# Interface mutations in a nanobody designed against a YCII-related domain-containing protein

The starting design was a 126-residue nanobody (VHH), modelled with its three CDR loops against a helical, largely acidic patch of a bacterial YCII-related domain-containing protein. All structures and outcomes described here came from computation, not from measurement.

Target sequence: MKSTFVAISSASLNRDSSKGAREQPFWDEHAAFIDRLVDEGFILMGGPLVGEAGMPHGALLIVKAEDENEVREKLKNDPWFMRGILKLESVKRWEIFIDAKK

Starting design: DVQLVESGGGLVQAGGSLRVSCAASGRTSDLLAMGWFRQAPGKEREFVAAIKWITGSTYYADSVKGRFTISRDSAKNTVYLQMNSLKPEDTAVYYCAASEKFFGGKNYLEDKYNYWGQGTQVTVSS

Co-folded model of the target and the binder:
């Protein structure tokens, strides 16, 4: 039985704050990893969280999984987590009560 | 923004081959996928093929599998559609499309694509 989760990550020690996501080291590996998880139906949507001055400082993913442990286990292999470009801050189960798009 | 320009369309005999190209210009570093759609007169536009930019993974409509091949030249920001064994029912305007988003097996949906070209006519005669 799958539930919806919100996973929030933030910039970590090796992220170059003067550059965008696609200019960070290991972008190709990260993008391929994300693309595979999208193809598997695990990631439904996501993108950067933008702070003041319009600069990205984290990311949010909406995912489907059996439980929080599966979310953490799937995301831990992100090349950007392994390389200290992002770190996973929280994983919360999300009950959609308001859905104006449907 | 990204601009897409198709070329290579034309008239070809049934059973023949044709290659169409789509060059992307502008902010192309954000592109994650490109693809081809086609629209015959009086019909809805339909998916033909797509390629994911980073991985090179390809996807095809059932009607063109085995006959059409999508490929890319990332140095030129260009995708190609090689169309072999052409049939009169392949006659259509072929549109290039591109996306800045990750998307999975729903690459056949038009709303997954942010940018569109003007189209190039392909006509297959009997």
């Amino acid at each position: 039985m799958k539930s919806t989760f919100v996973a929030i990550s933030s910039a970590s020690l090796n992220r170059d704050s003067s550059k965008g996501a696609r200019e960070q080291p290991f972008w190709d590996e990260h993008a391929a990893f994300i693309d595979r998880l999208v193809d598997e139906g695990f990631i439904l949507m996501g993108g950067p969280l933008v702070g003041e001055a319009g600069m990205p400082h984290g990311a949010l993913l909406i995912v489907k999984a059996e439980d929080e442990n599966e979310v953490r286990e799937k995301l831990k292999n992100d090349p950007w987590f392994m390389r200290g470009i992002l770190k996973l801050e929280s994983v919360k189960r999300w009950e959609i009560f308001i859905d104006a798009k449907k | 923004d990204v601009q897409l320009v198709e070329s290579g369309g034309g008239l070809v005999q049934a059973g023949g081959s044709l290659r169409v190209s789509c060059a992307a210009s502008g902010r192309t570093s954000d592109l994650l996928a490109m693809g081809w759609f086609r629209q015959a007169p009086g019909k809805e536009r339909e998916f033909v093929a797509a390629i994911k930019w980073i991985t090179g993974s390809t996807y095809y409509a059932d009607s063109v599998k085995g006959r059409f091949t999508i490929s890319r030249d990332s140095a030129k920001n260009t995708v190609y559609l090689q169309m072999n064994s052409l049939k009169p029912e392949d006659t259509a305007v072929y549109y290039c499309a591109a996306s800045e988003k990750f998307f999975g097996g729903k690459n056949y949906l038009e709303d997954k694509y942010n940018y569109w070209g003007q189209g190039t006519q392909v006509t297959v005669s009997s």

Residues are numbered sequentially along each chain, not by an antibody scheme, and all mutations were in the binder. In CDR1, Asp30 formed a salt bridge and a backbone hydrogen bond with target Arg22, against which Leu32 also rested. In CDR2, Lys52 paired with target Asp35 and Asp39, Ile54 lay against target Asp28 and Ala31, Thr55 met target Ala32, and Tyr59 hydrogen-bonded to target Asp39. In CDR3, Glu100 made a backbone hydrogen bond to target Arg22, and Phe102 covered target Ala31, Ile34 and Asp35.

(1) L31W/Y59L/F103L was predicted to be helpful and became the best design so far. Trp31 only grazed target Arg22, as Leu31 had, and Leu59 gave up the hydrogen bond to target Asp39. Phe103 had brushed target Asp35, Val38 and Asp39, whereas the smaller Leu103 brushed only Val38. These contacts did not explain the improvement.

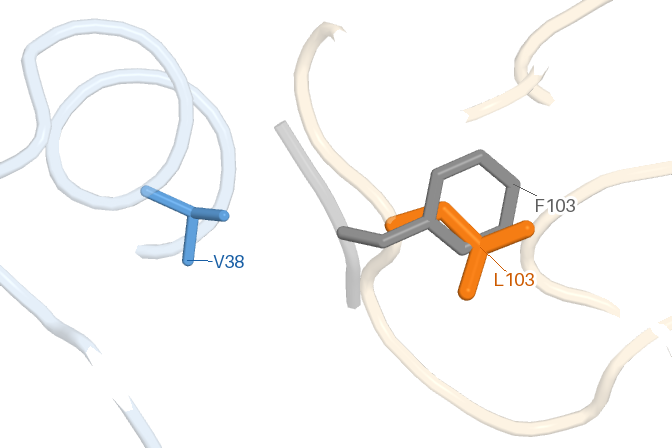
F103L beside target Val38, with the old side chain in gray, the new one in orange and the target in blue. Throughout, dashed lines are the polar contacts of just the one model drawn; the text follows the consensus of the predictions, so the two can differ.

(2) L32I/K52N was predicted to be very harmful. Leu32 had rested against target Arg22, and Lys52 had bridged target Asp35 and Asp39, but the variant could not be placed reliably on the target. Asparagine is short and neutral, so lost charge pairing was a plausible cause, although the branching of Ile32 may also have mattered.

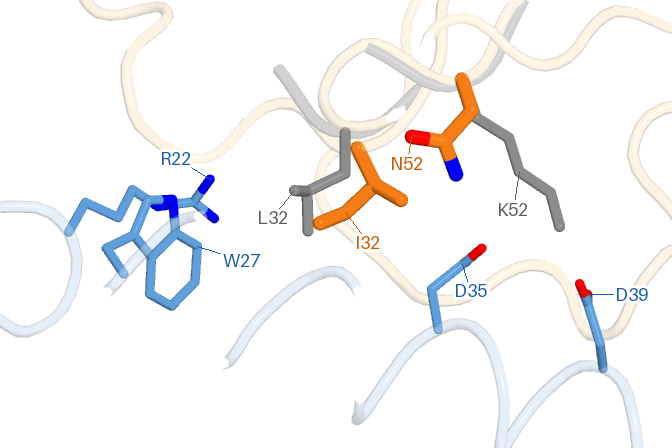
K52N and L32I overlaid on the earlier design's pose, with target Arg22, Trp27, Asp35 and Asp39.

(3) The pair I54S/G104R was also predicted to be strongly harmful. Ile54 had supplied nonpolar contact with target Asp28 and Ala31, while Gly104 had skimmed target Asp35, Val38 and Asp39. No dependable binding mode remained. Serine probably covered less of the helix, and arginine, despite its complementary charge, may have been too large for the glycine's place.

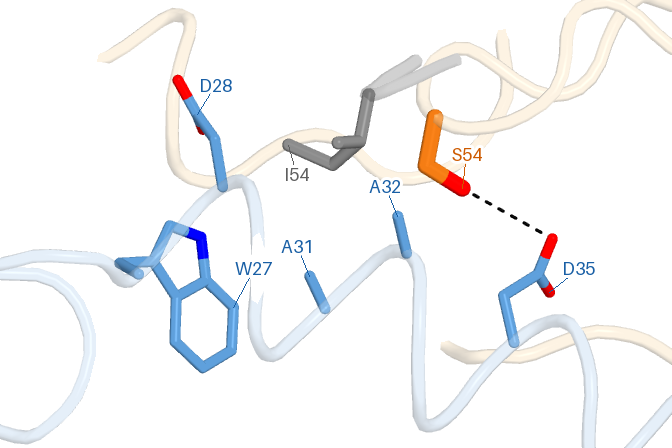
I54S with target Trp27, Asp28, Ala31, Ala32 and Asp35.

(4) L59Y/N107T, which restored the original Tyr59, was predicted to be helpful and was carried forward. Neither position held a steady target contact before or after. Elsewhere, Leu103 and Gly104 gained backbone hydrogen bonds to target Asp35, while Lys52 lost its salt bridge to target Asp39 and Ile54 its packing against target Ala31. The benefit may have been indirect, through a better seating of CDR3.

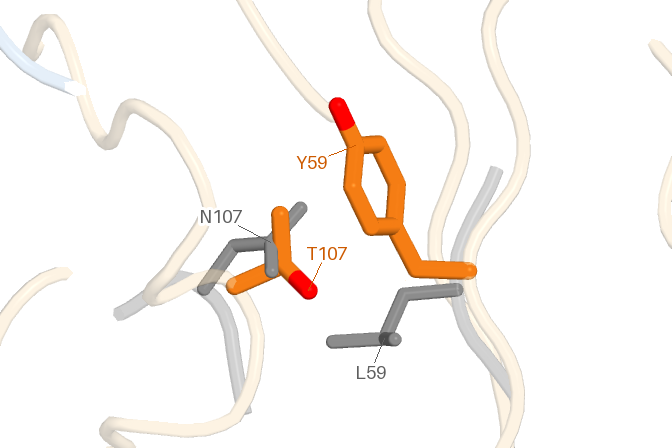
L59Y and N107T, with no target residue close enough to be drawn.

(5) For D30Q/K52N/G104P, the predicted effect was severely harmful. The complex became uncertain, and the neutral replacements could not reproduce the salt bridges from Asp30 to target Arg22 or from Lys52 to target Asp35. Proline also lacks an amide hydrogen, which Gly104 had presumably used in its backbone bond to target Asp35.

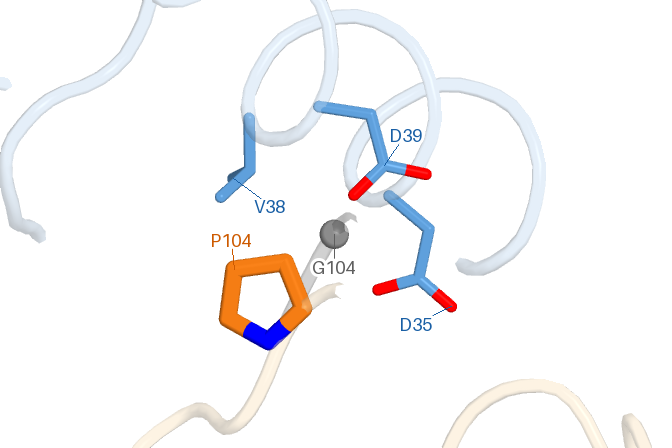
G104P with target Asp35, Val38 and Asp39.

(6) T55G/F102Y was predicted to be highly harmful. Thr55 had made only glancing contact with target Ala32, but Phe102 had nestled among target Trp27, Ala31, Ile34 and Asp35. The variant had no well-defined placement. A tyrosine hydroxyl may have been poorly accommodated on this mostly nonpolar surface, though Gly55 could also have loosened CDR2.

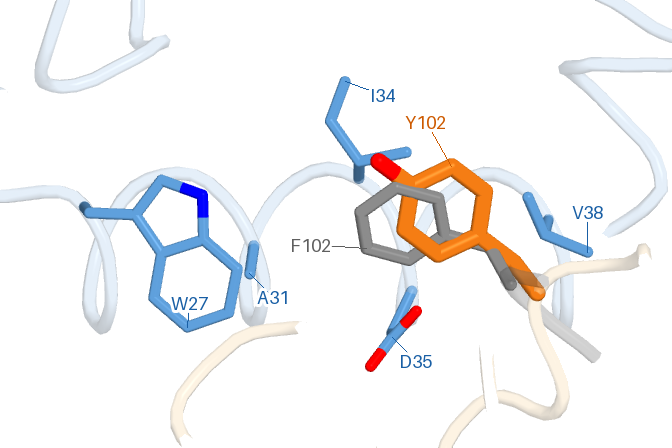
F102Y with target Trp27, Ala31, Ile34, Asp35 and Val38.

(7) Together, L32F/K52R/I54V were predicted to be very harmful. Leu32 had lightly touched target Arg22 and Trp27, Lys52 had paired with target Asp35, and Ile54 had leaned on target Asp28. Each mutation preserved charge or nonpolar character, yet no reliable complex emerged, suggesting that size and shape mattered at one or more of these sites.

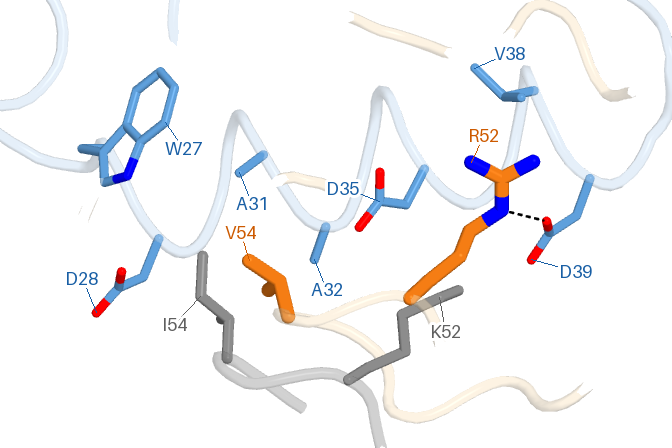
I54V and K52R with target residues including Asp28, Ala31, Asp35 and Asp39.

(8) I54Y/E100D/G105D was predicted to be harmful. Where Ile54 had met only target Asp28, Tyr54 hydrogen-bonded to target Trp27 and spread over Trp27, Asp28, Ala31 and Ala32. Lys52 regained its salt bridge to target Asp39, Thr55 settled against target Ala32 and Asp35, and Asp100 kept the backbone bond to target Arg22. However, Asp105 lost the glycine's backbone hydrogen bond to target Asp39, and Leu103 and Gly104 lost theirs to target Asp35. Broader CDR2 contact apparently did not make up for these CDR3 bonds.

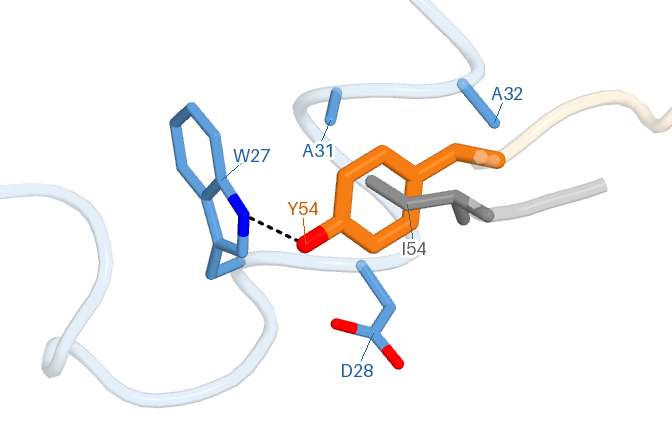
I54Y with target Trp27, Asp28, Ala31 and Ala32.

(9) A strongly harmful effect was predicted for K52D/L103S/G105A. Lys52 and the Leu103 backbone had engaged target Asp35, and the Gly105 backbone had engaged target Asp39, but the variant's position was unresolved. Asp52 would face a like charge, making repulsion a reasonable explanation, though one inseparable from the CDR3 mutations.

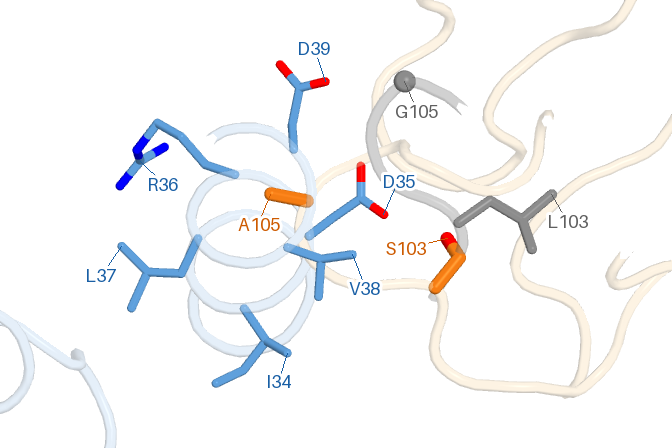
L103S and G105A overlaid on the earlier design's pose, with target Ile34 through Asp39.

(10) I54V/F102G/L103M was predicted to be severely harmful. Ile54 had contacted target Asp28, Phe102 had covered the surface around target Ala31 and Ile34, and the Leu103 backbone had bonded to target Asp35. No trustworthy arrangement was obtained. Removing the aromatic ring was the largest chemical change and probably contributed.

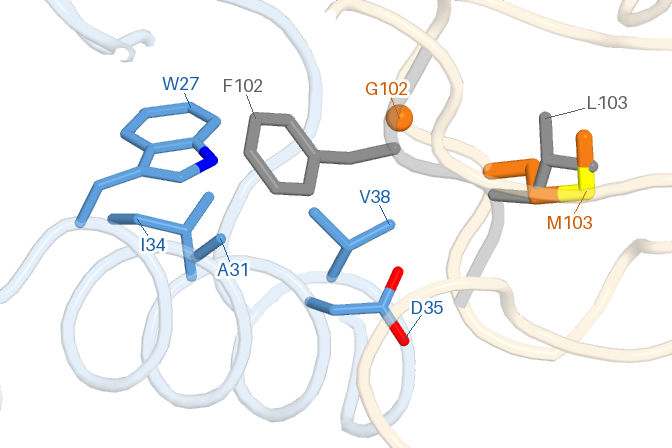
F102G and L103M overlaid on the earlier design's pose, with target Trp27, Ala31, Ile34, Asp35 and Val38.

(11) The prediction for L32V/F102L/G105A was likewise very harmful. The light contact of Leu32 with target Arg22 and Trp27, the packing of Phe102 and the Gly105 bond to target Asp39 gave way to an uncertain interface. Leucine may have been a poor substitute for a flat ring, and alanine may have restricted a turn that glycine allowed.

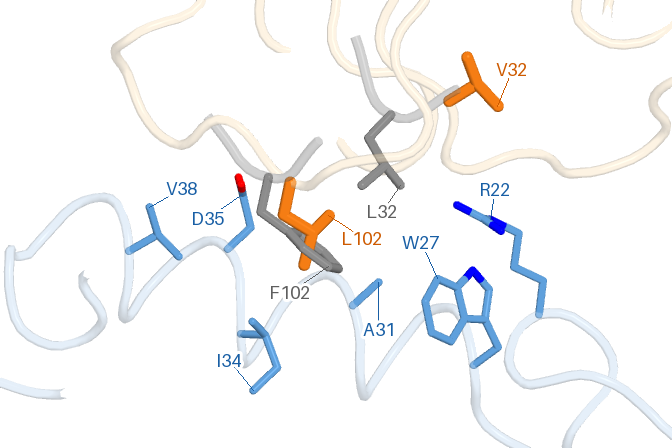
F102L and L32V with target residues including Arg22, Trp27, Ala31 and Ile34.

(12) D30S/W31F/K101L was predicted to be helpful, giving a new best design so far. Ser30 retained the backbone hydrogen bond to target Arg22 but lost the aspartate's salt bridge and packing. Positions 31 and 101 had no steady target contact in either design. The salt bridge thus appeared dispensable, although the contacts did not reveal the source of the gain.

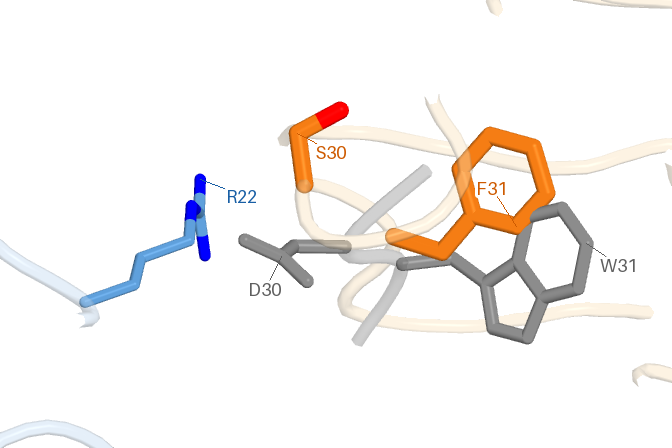
D30S and W31F with target Arg22.

(13) S30L/K52R/G104I was predicted to be highly harmful. Ser30 had bonded to target Arg22, while Lys52 and the Gly104 backbone had converged on target Asp35. The variant could not be positioned with confidence. A broader guanidinium group and a branched side chain may have crowded the approach to that aspartate.

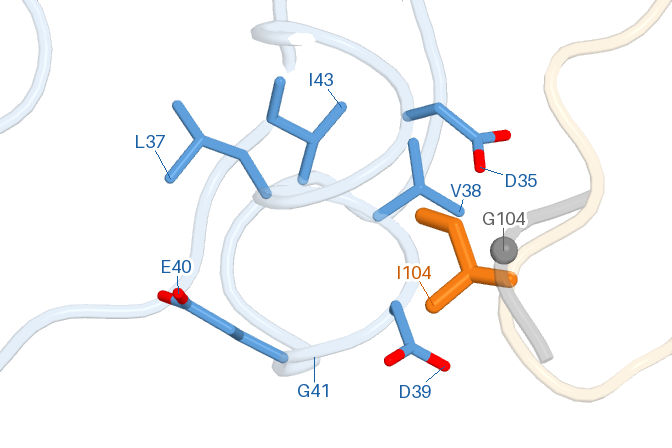
G104I overlaid on the earlier design's pose, with target residues including Asp35, Val38 and Asp39.

(14) With S30Q/F102R, the predicted result was again very harmful. Ser30 had held target Arg22 through a backbone bond, and Phe102 had lain over target Ala31, Ile34 and Asp35; the new contacts could not be assigned. Glutamine could in principle keep a backbone bond, so placing charged arginine over nonpolar residues seemed the likelier difficulty.

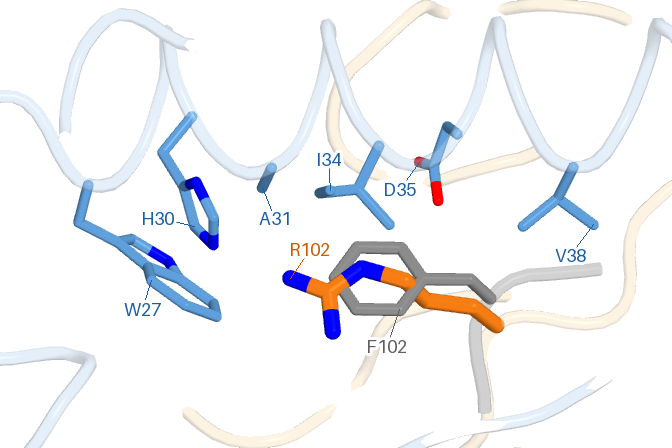
F102R with target Trp27, His30, Ala31, Ile34, Asp35 and Val38.

(15) L32Y/G104Q/G105T was predicted to be strongly harmful. Leu32 had rested on target Arg22, and Gly104 and Gly105 had made backbone bonds to target Asp35 and Asp39, respectively. With all three residues enlarged, no settled binding mode was found. The glycines may have been what let the loop lie close to the helix.

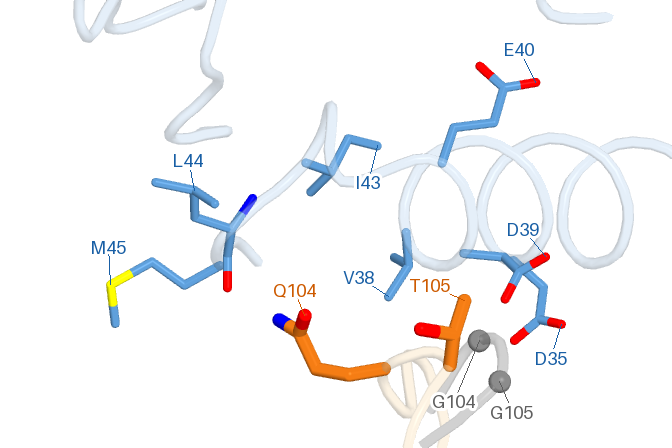
G104Q and G105T overlaid on the earlier design's pose, with target residues including Asp35, Val38 and Asp39.

(16) The combination L103K/G104R/G105D was predicted to be severely harmful. Leu103 had only brushed target Asp35 and Val38 in the best design so far, while the glycines had bonded to target Asp35 and Asp39. The variant's placement was unreliable. Any attraction between the new basic residues and the acidic helix was apparently outweighed, perhaps by their bulk or by the charge of Asp105.

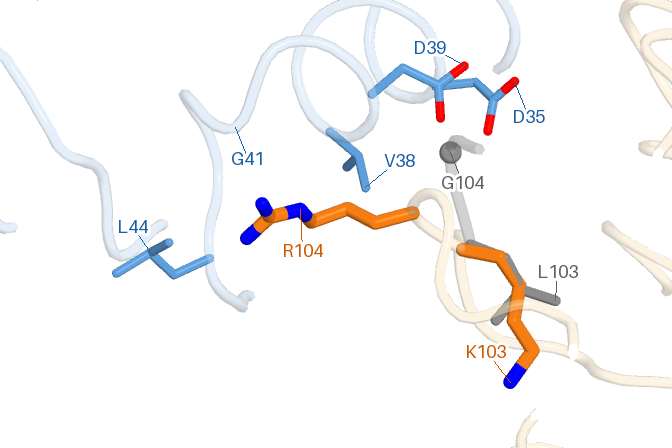
G104R and L103K with target Asp35, Val38, Asp39, Gly41 and Leu44.

(17) A33I/K52R/F102N was predicted to be very harmful. Ala33 had made no steady target contact, whereas Lys52 had paired with target Asp35 and Phe102 had covered target Ala31, Ile34 and Asp35. No credible complex resulted. Small, polar asparagine was unlikely to replace the ring, and Arg52 or Ile33 may have added to the cost.

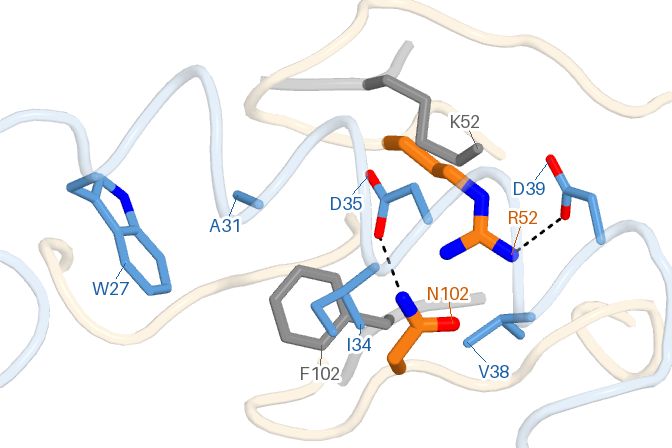
F102N and K52R with target residues including Ala31, Ile34, Asp35 and Asp39.

(18) A33T/E100Y/K106R was predicted to be helpful and was retained. Glu100 had by now only grazed target Arg22, whereas Tyr100 formed a backbone hydrogen bond to it. Positions 33 and 106 remained without steady target contact, and Lys52 kept its salt bridge to target Asp35 while no longer packing against it. The renewed bond or the removal of a negative charge near an acidic surface may have helped, but no mutation was tested alone.

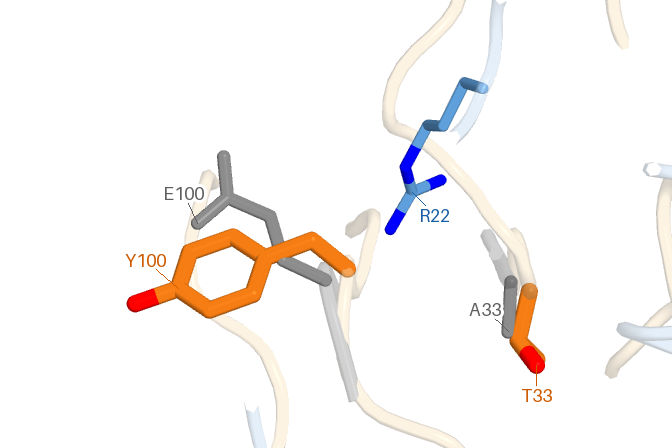
E100Y and A33T with target Arg22.

(19) S30D/L103F/G105D was predicted to be strongly harmful. Asp30 kept the backbone bond to target Arg22 and recovered the salt bridge and packing. Phe103, however, lost the leucine's backbone bond to target Asp35 and merely skimmed Asp35 and Val38. Asp105 preserved the backbone bond to target Asp39 but pressed a like charge against it. That repulsion and the lost bond probably outweighed the restored salt bridge.

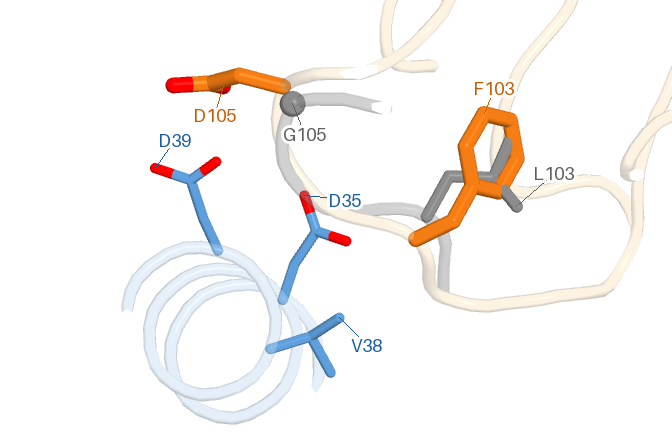
G105D and L103F with target Asp35, Val38 and Asp39.

The best design overall was variant 18, which was predicted to be far better than the starting design and had a confidently modelled interface. It carried D30S/L31F/A33T/E100Y/K101L/F103L/K106R/N107T relative to the start.

Final design: DVQLVESGGGLVQAGGSLRVSCAASGRTSSFLTMGWFRQAPGKEREFVAAIKWITGSTYYADSVKGRFTISRDSAKNTVYLQMNSLKPEDTAVYYCAASYLFLGGRTYLEDKYNYWGQGTQVTVSS

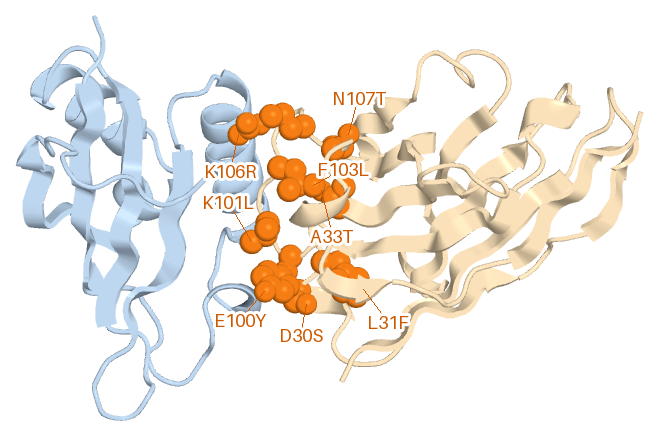
The whole final complex, with the target in pale blue, the binder in pale orange and the side chains that differ from the start as orange spheres.

Taken together, the predictions favored a binder organized around target Asp35. Lysine at binder position 52 supplied its counter-charge, and phenylalanine at 102 covered it along with the nonpolar target residues Ala31 and Ile34. Leucine at 103, followed by glycines at 104 and 105, presented backbone to target Asp35 and Asp39. Toward the other end of the site, the preferred residues were aliphatic, with isoleucine at 54 against target Asp28 and leucine at 32 near target Arg22. Ser30 and Tyr100 held that arginine through backbone hydrogen bonds, with no apparent need for a salt bridge.

The predictions disfavored every variant that replaced binder Leu32, Lys52, Ile54, Phe102, Gly104 or Gly105, even with a close chemical relative, although mutations always came in groups and individual costs remained inferences. They favored keeping these residues and varying the positions around them, while avoiding polar or smaller side chains at 102, added bulk at 104 and 105, and acidic residues facing target Asp35 or Asp39.